Minibinder against a Tissierellia isochorismatase-like domain protein: what each mutation does at the interface

The target is an isochorismatase-like domain-containing protein from Tissierellia, possibly just one domain of it: MKVLVVIDCQNDFIDGTLPAFKAVSMIEYLKNKIKNFKQEVVYTMDTHDENYLNTTEGKNLPVKHCIKNTYGWKLREGIYKENCKIFEKNSFGCIELVKYLEKLYNQKKLESVEFTGICTDICVITNVLLTKAHLPELEIIVDSKACSAVTEKTQLEAIDIMKMCQIKII
The starting binder is a 73-residue minibinder: MEKLDKEEIEKIKEFLKKELEEGFPDPELIEEVLEAIEEYEENEDSEGDEFSEAELFELFKMLFTIFVEAFLR

In silico complex, binder last:
Amino acid sequence: MKVLVVIDCQNDFIDGTLPAFKAVSMIEYLKNKIKNFKQEVVYTMDTHDENYLNTTEGKNLPVKHCIKNTYGWKLREGIYKENCKIFEKNSFGCIELVKYLEKLYNQKKLESVEFTGICTDICVITNVLLTKAHLPELEIIVDSKACSAVTEKTQLEAIDIMKMCQIKII
Amino acid sequence: MEKLDKEEIEKIKEFLKKELEEGFPDPELIEEVLEAIEEYEENEDSEGDEFSEAELFELFKMLFTIFVEAFLR
């Protein structure tokens, strides 16, 4: 089985308070990839609450974003495929996502995993490398056209680092 | 689009002023953003000439770029 992972495609990262580089056009490309993907799609959602500014992340990045139940927190219209799993997280990485992928792998059900979403240079790369560390023999794929970083420069830097970590870039 | 609240604005200004003090490579960008934030505050209190969604989007883009550049230093 192949799994497509959609990282944090939420309104705040597209045209809200923390907009990624060219996220609007990337989302249109990603919608078509999701629509045509015939196997399992899973999602993460960055999820914070009213205490965000007092967290370590909030002290270093004092812009509220993805506050649960706000418009900015919701997945972008047209991204969510009905009945697919969603993993909420309050940090860059999602341990529950990696545990789920490990479960499928140990059951001999997981052939490959492809990561997409926002931001290439923060949450995407974090979850890619967490998964690589836990499942070093798994084929892990990133479609660079289906990812948006904070800047064009950091997009290229994140892709290069993932290549160095033996991630398949397509 | 969600508005910046007073606590966020205070923390953002504190961060930006600290980066200017520490020699941020593009101090003119920080000064442009500080000026835009002060204009945003003024307009929100007066009900006139509110920032459009496009203006807010550009402000947030510039701000996110500054945070990333600061992290990479």

The site on the target is mostly a greasy surface made by loops. L18, P19, A20 and F21 form one stretch, L61, P62 and V63 another, and C119, I122 and V150 lie between and beside them. Polar groups sit around this: D15 and T17 on the first loop, K64 at the end of the second, and T151 next to V150. Helix residues L53 and N60 add to the edge.

The starting binder covers this with two helices. Helix 3 does most of the greasy work: F57 and F60 sit on the P19 side, F64 on L18, C119 and V150, and F67 on L61, P62 and V63. Helix 1 lies along L53, P62 and K64 through E7, E8, K11 and I12, and D5, just before it, pairs with K64. Each variant below is built on the incumbent, meaning the best design so far. Keep in mind that the structures and the binding effects are all computed, not measured, and any of them may be wrong.

The first variant is E8D, on helix 1. Swap in E8D and the binder ends up a weaker binder, by prediction. In the incumbent, E8 packs on L53 and K64 of the target and hydrogen-bonds to the backbone of K64. D8 instead makes a salt bridge with K64, and E7 gains one too, but the packing on L53 goes, and K11 and I12 both lose their contact with P62. Aspartate keeps the charge but is one carbon shorter, so the likely cost is lost reach and packing rather than lost charge. The starting design stays the incumbent.

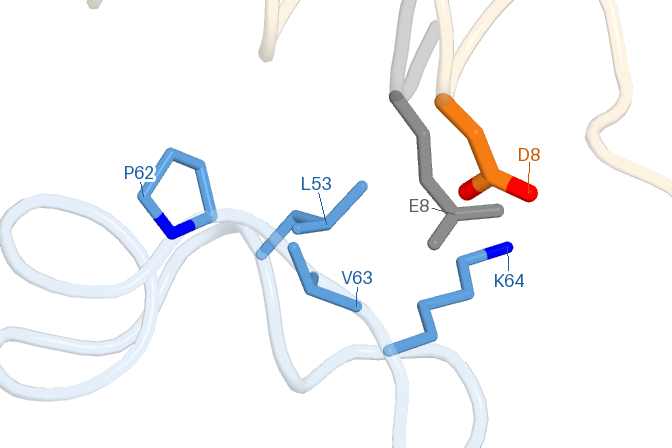
Close-up of E8D, with the old side chain in gray, the new one in orange and target residues L53, P62, V63 and K64 in blue. In every panel, a dashed line is a polar contact in that particular model; the description keeps to bonds found in a majority of the models.

Next, E8Y and F64W go in together, one on each interface helix. Mutations E8Y and F64W, predicted effect: strongly unfavorable for binding. E8 has the contacts just described, and F64 packs on L18, C119 and V150 in the middle of the greasy patch. The model gives no dependable placement for either new side chain, so the contacts can't explain the drop, and nothing here tells us which mutation does the damage. The incumbent is unchanged.

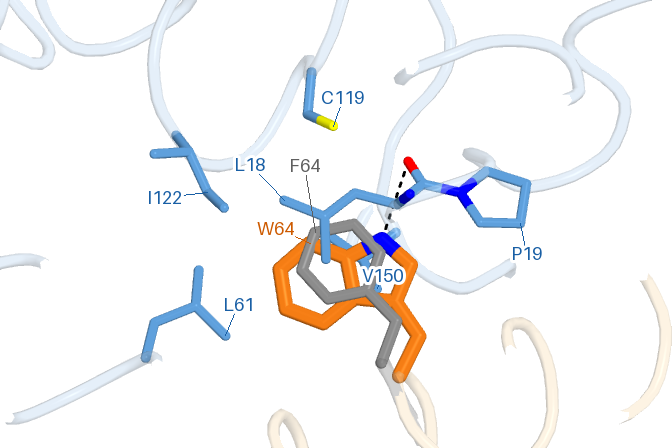
Close-up of F64W, with target residues L18, P19, L61, C119, I122 and V150.

The next variant combines I12A on helix 1 with F67Q on helix 3. It seems that I12A plus F67Q, when placed in the incumbent, is very unfavorable to predicted binding. Both original residues sit on the same target loop: I12 on P62 and V63, F67 on L61, P62 and V63. The new side chains can't be placed with confidence. A fair inference is that a small alanine and a polar glutamine offer this greasy loop much less than isoleucine and phenylalanine do, though the two changes can't be separated. The incumbent stays.

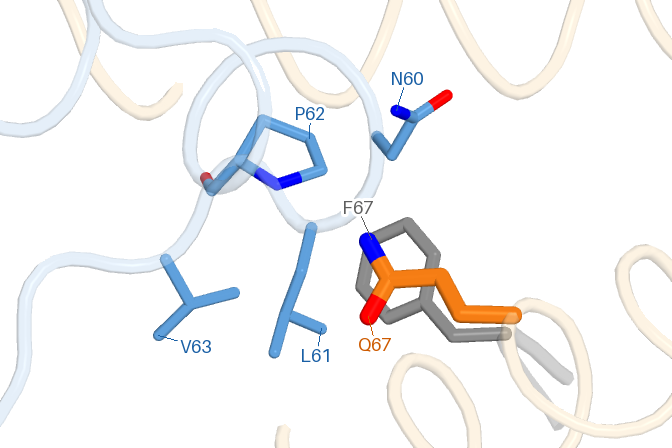
Close-up of F67Q, with target residues N60, L61, P62 and V63.

K61R is a single mutation on helix 3, near the P19 loop. Against the target, the K61R variant is predicted to perform better than the incumbent. K61 only packs on P19. R61 packs on P19 and F21 and also hydrogen-bonds to the backbone of P19 and V150. Arginine keeps the positive charge and has a larger head with more hydrogen-bonding capacity, which probably lets it serve both loops at once. K61R is carried forward as the new incumbent.

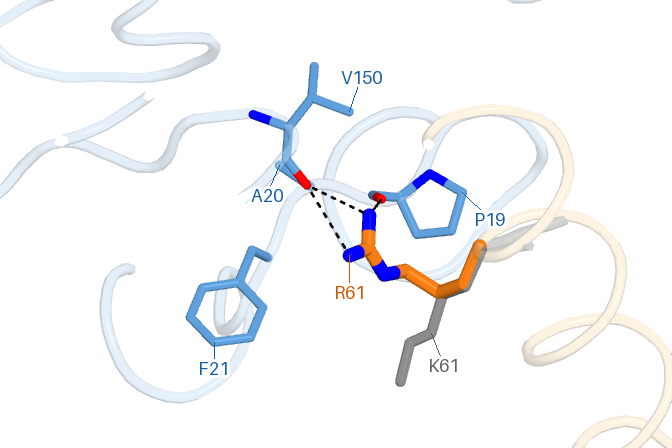
Close-up of K61R, with target residues P19, A20, F21 and V150.

E2R changes the loop ahead of helix 1. With E2R in place, predicted binding to the target is about the same as for the incumbent. E2 packs on T70 of the target. R2 leaves T70, packs on T17 and hydrogen-bonds to the backbone of K64. That looks like one modest edge contact traded for another, which would fit the flat result. R61 stays, and this R2 is not carried forward.

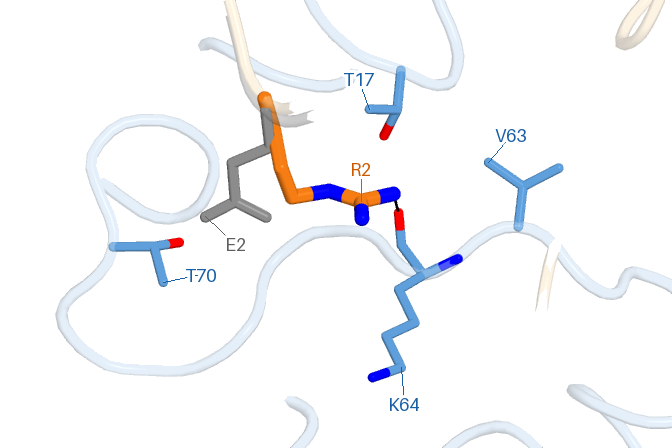
Close-up of E2R, with target residues T17, V63, K64 and T70.

R61A tests the same helix 3 position again, now from arginine. Swap in R61A and the binder is expected to end up a weaker binder. R61's hydrogen bonds to the backbone of P19 and V150 disappear, as does its packing on F21, and A61 keeps only a marginal touch on P19. Alanine is too short and has no polar group to replace any of that, so the loss is easy to rationalize. The incumbent keeps R61.

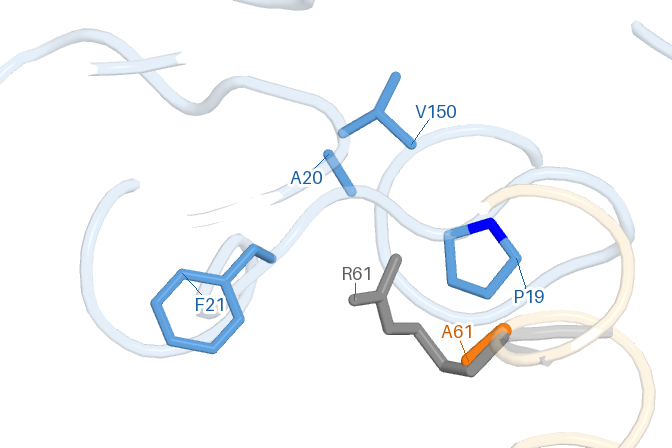
Close-up of R61A, with target residues P19, A20, F21 and V150.

F15I on helix 1 and F60Y on helix 3 come as a pair. Mutations F15I and F60Y, predicted effect: favorable for binding. F15 has little more than a graze against N60, while I15 packs on P62. F60 packs on T17 and P19, and Y60 keeps both and adds V63. Meanwhile I12 and F67 each lose their contact with V63. My inference is that Y60 works because it stays aromatic while adding a polar group that tolerates the edge near T17, but the pair can't be split into separate credits. Both mutations are carried forward.

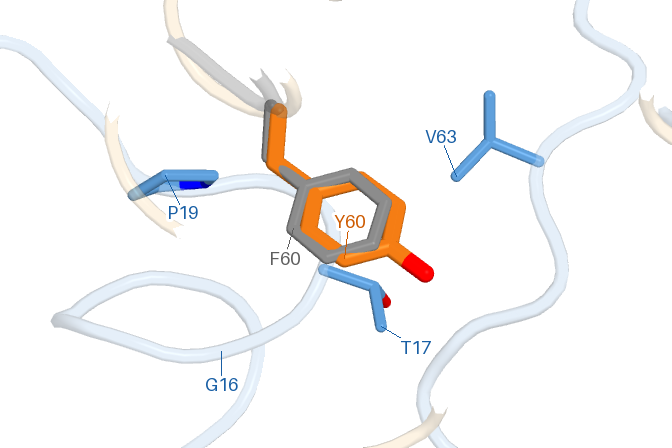
Close-up of F60Y, with target residues G16, T17, P19 and V63.

T65L and F67W are both on helix 3. It seems that T65L with F67W, when placed in the incumbent, is very unfavorable to binding, as modelled. T65 has only light contact with V150 and T151, and L65 is no different. F67 packs on L61 and P62, while W67 keeps L61, drops P62 and picks up I122. Around them, Y60 loses P19 and F64 loses I122. Tryptophan is bulkier than phenylalanine, so it may be crowding its neighbors, but with two mutations that stays a guess. The incumbent holds.

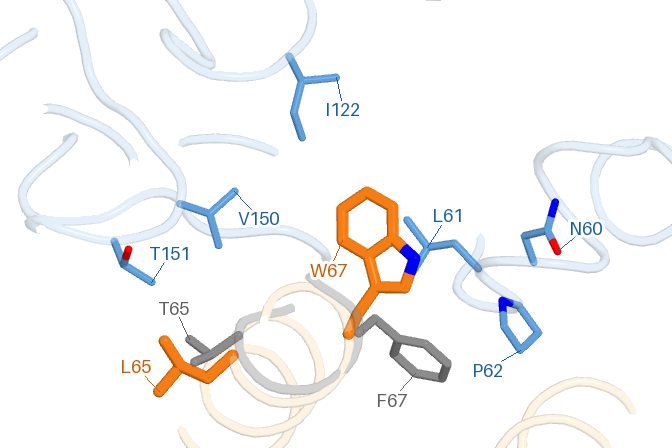
Close-up of F67W and T65L, with target residues N60, L61, P62, I122, V150 and T151.

E8M on helix 1 is paired with F57I at the start of the helix 3 contact surface. Against the target, the E8M and F57I variant is predicted to perform worse than the incumbent. M8 packs on L53, V63 and K64 but has no hydrogen bond to the K64 backbone and no charge to offer K64. F57 packs on D15 and P19, and I57 hardly reaches either. R61 also loses its hydrogen bonds to P19 and V150 and its packing on F21. Isoleucine is smaller than phenylalanine and not aromatic, so it plausibly covers this corner less well. Which mutation costs more is unclear, and the incumbent stays.

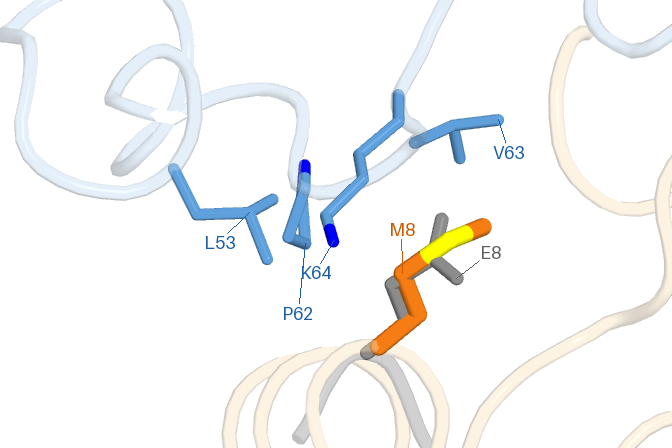
Close-up of E8M, with target residues L53, P62, V63 and K64.

F57I appears again, this time with E7H on helix 1. With E7H and F57I in place, predicted binding to the target is much weaker than for the incumbent. E7 packs on L53, and so does H7, so that contact survives. At position 57 the picture repeats: I57 only skims D15 and P19, and R61 loses the same contacts to P19, F21 and V150. F64 gains L61. Swapping an acid for histidine also removes a negative charge not far from K64, which may hurt, but the contacts don't settle why the drop is so large. The incumbent is unchanged.

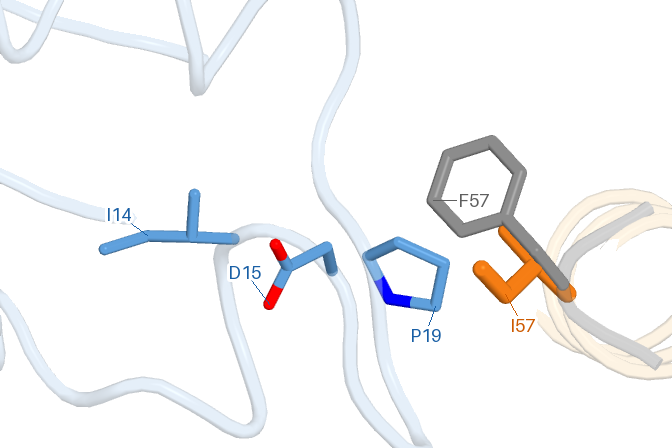
Close-up of F57I, with target residues I14, D15 and P19.

F57M tries position 57 alone. Swap in F57M and the binder ends up a weaker binder in the predictions. M57 still packs on D15 but loses P19, and R61 once more gives up its hydrogen bonds to the P19 and V150 backbone and its packing on F21. With no second mutation to blame, this ties the loss to position 57. Methionine is greasy but not aromatic, so it likely makes a poorer partner for P19 and a poorer neighbor for R61. F57 stays in the incumbent.

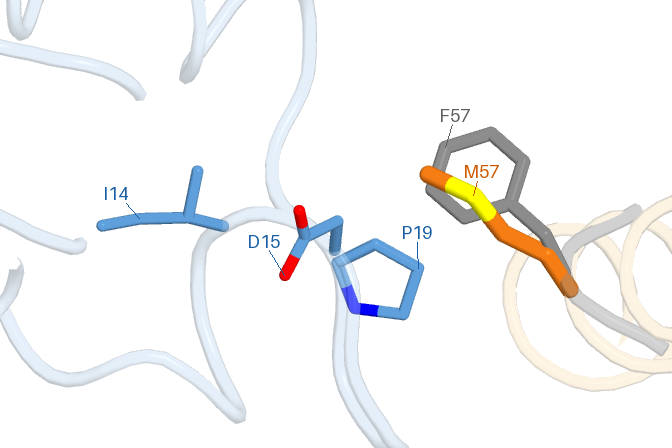
Close-up of F57M, with target residues I14, D15 and P19.

D5L, in the loop before helix 1, comes with T65E on helix 3. Mutations D5L and T65E, predicted effect: unfavorable for binding. D5 makes a salt bridge with K64, and L5 barely contacts that lysine. T65 has only light contact with V150 and T151, while E65 packs on T151. Losing the opposite charge facing K64 is the plainest suspect, though T65E could contribute. The incumbent stays as it is.

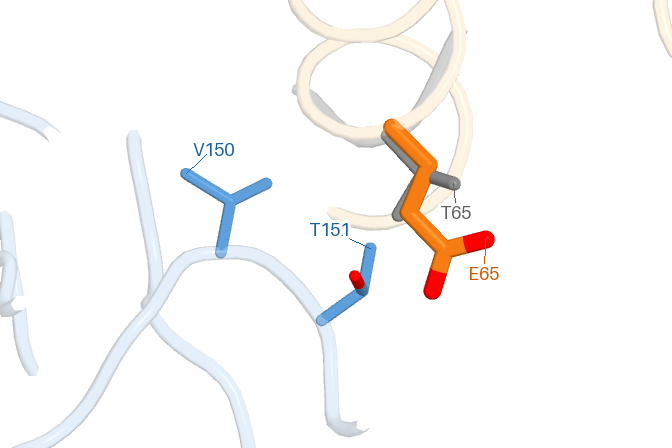
Close-up of T65E, with target residues V150 and T151.

M1L and F71Y change the two ends of the binder. It seems that M1L with F71Y, when placed in the incumbent, is unfavorable to binding, according to the prediction. L1 packs on G16 just as M1 does. Y71 keeps F71's packing on N60 and even adds a hydrogen bond to the N60 backbone. On contacts alone this should look fine, so they don't explain the result. Neither mutation is kept.

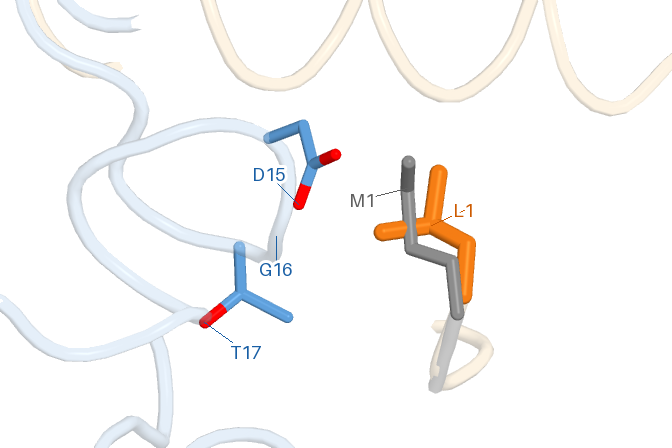
Close-up of M1L, with target residues D15, G16 and T17.

E2R returns, now with N43S on helix 2. Against the target, the E2R and N43S variant is predicted to perform better than the incumbent. E2 hardly touches T17 here. R2 packs on T17 and K64 and hydrogen-bonds to the K64 backbone, despite sitting near that lysine's like charge. Position 43 has no steady contact with the target before or after. Elsewhere, L63 gains V63 and E69 gains packing and a hydrogen bond at T151, while M1 loses G16 and F71 loses N60. Arginine's length and polarity may help at this edge, but E2R alone was neutral in an earlier incumbent, so the credit can't be assigned. Both mutations go forward.

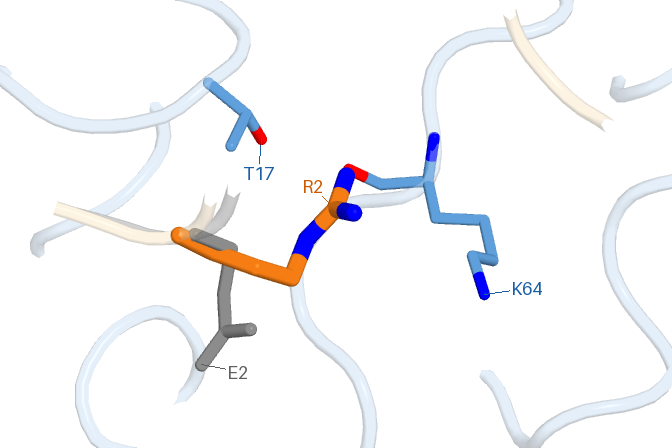
Close-up of E2R, with target residues T17 and K64.

The last variant pairs K11E on helix 1 with F64Q on helix 3. With K11E and F64Q in place, binding to the target is predicted to be weaker than for the incumbent. K11 packs on L53 and P62, and E11 keeps only P62. F64 packs on L18, P19, C119, I122 and V150, and Q64 keeps only L18 and V150. I12 also loses P62 and Y60 loses V63, while V68 gains T151 and F71 gains N60. A polar glutamine probably suits this greasy pocket poorly, though K11E may share the blame. The incumbent stands.

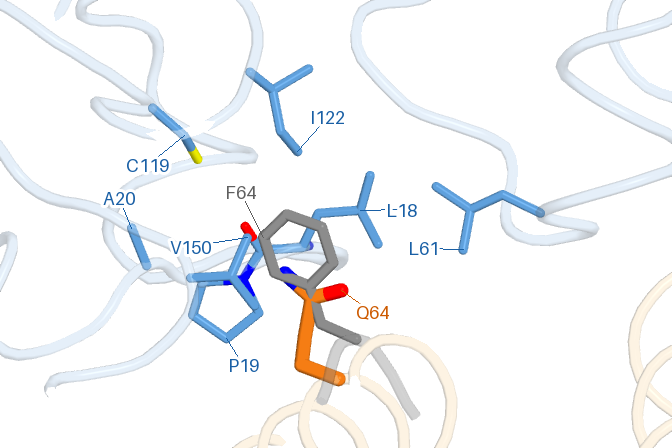
Close-up of F64Q, with target residues L18, P19, A20, L61, C119, I122 and V150.

So the overall best is the E2R and N43S variant, which also carries F15I, F60Y and K61R: MRKLDKEEIEKIKEILKKELEEGFPDPELIEEVLEAIEEYEESEDSEGDEFSEAELFELYRMLFTIFVEAFLR
It is predicted to bind far better than the starting design.

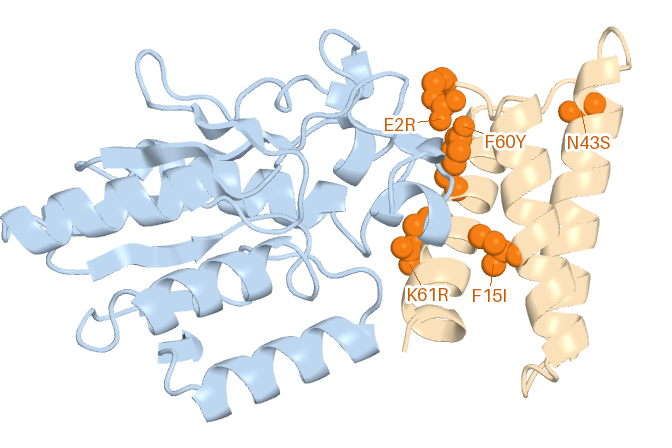
The whole final complex, with the target in pale blue, the binder in pale orange and the side chains that differ from the start as orange spheres.

What do the predictions favor against this target? First, a greasy, aromatic face on helix 3. Position 57 is the clearest case: methionine alone is predicted to weaken binding, and isoleucine appears only in variants that lose. Keep phenylalanine there, since it covers P19 and seems to help hold R61 in place. Phenylalanine also looks best at 64 and 67, where both tryptophan and glutamine sit in losing variants, but always beside a second mutation, so that advice is softer. Tyrosine at 60 is compatible with better binding, with the credit shared with I15.

Second, a long side chain at position 61 that can both pack and hydrogen-bond. Arginine beats lysine there, and alanine loses to arginine, each as a single mutation.

Third, acids facing K64. At position 8, glutamate is favored over even the shorter aspartate, so length matters as well as charge. D5 probably matters for its salt bridge, though its only test came with T65E. Arginine at position 2 is acceptable and perhaps helpful, reaching T17 and the K64 backbone.

What to avoid, then, is shortening side chains that reach the target, putting polar groups into the greasy center, and assuming that a bigger aromatic is a better one. And as M1L with F71Y shows, keeping the contacts doesn't guarantee that predicted binding holds up.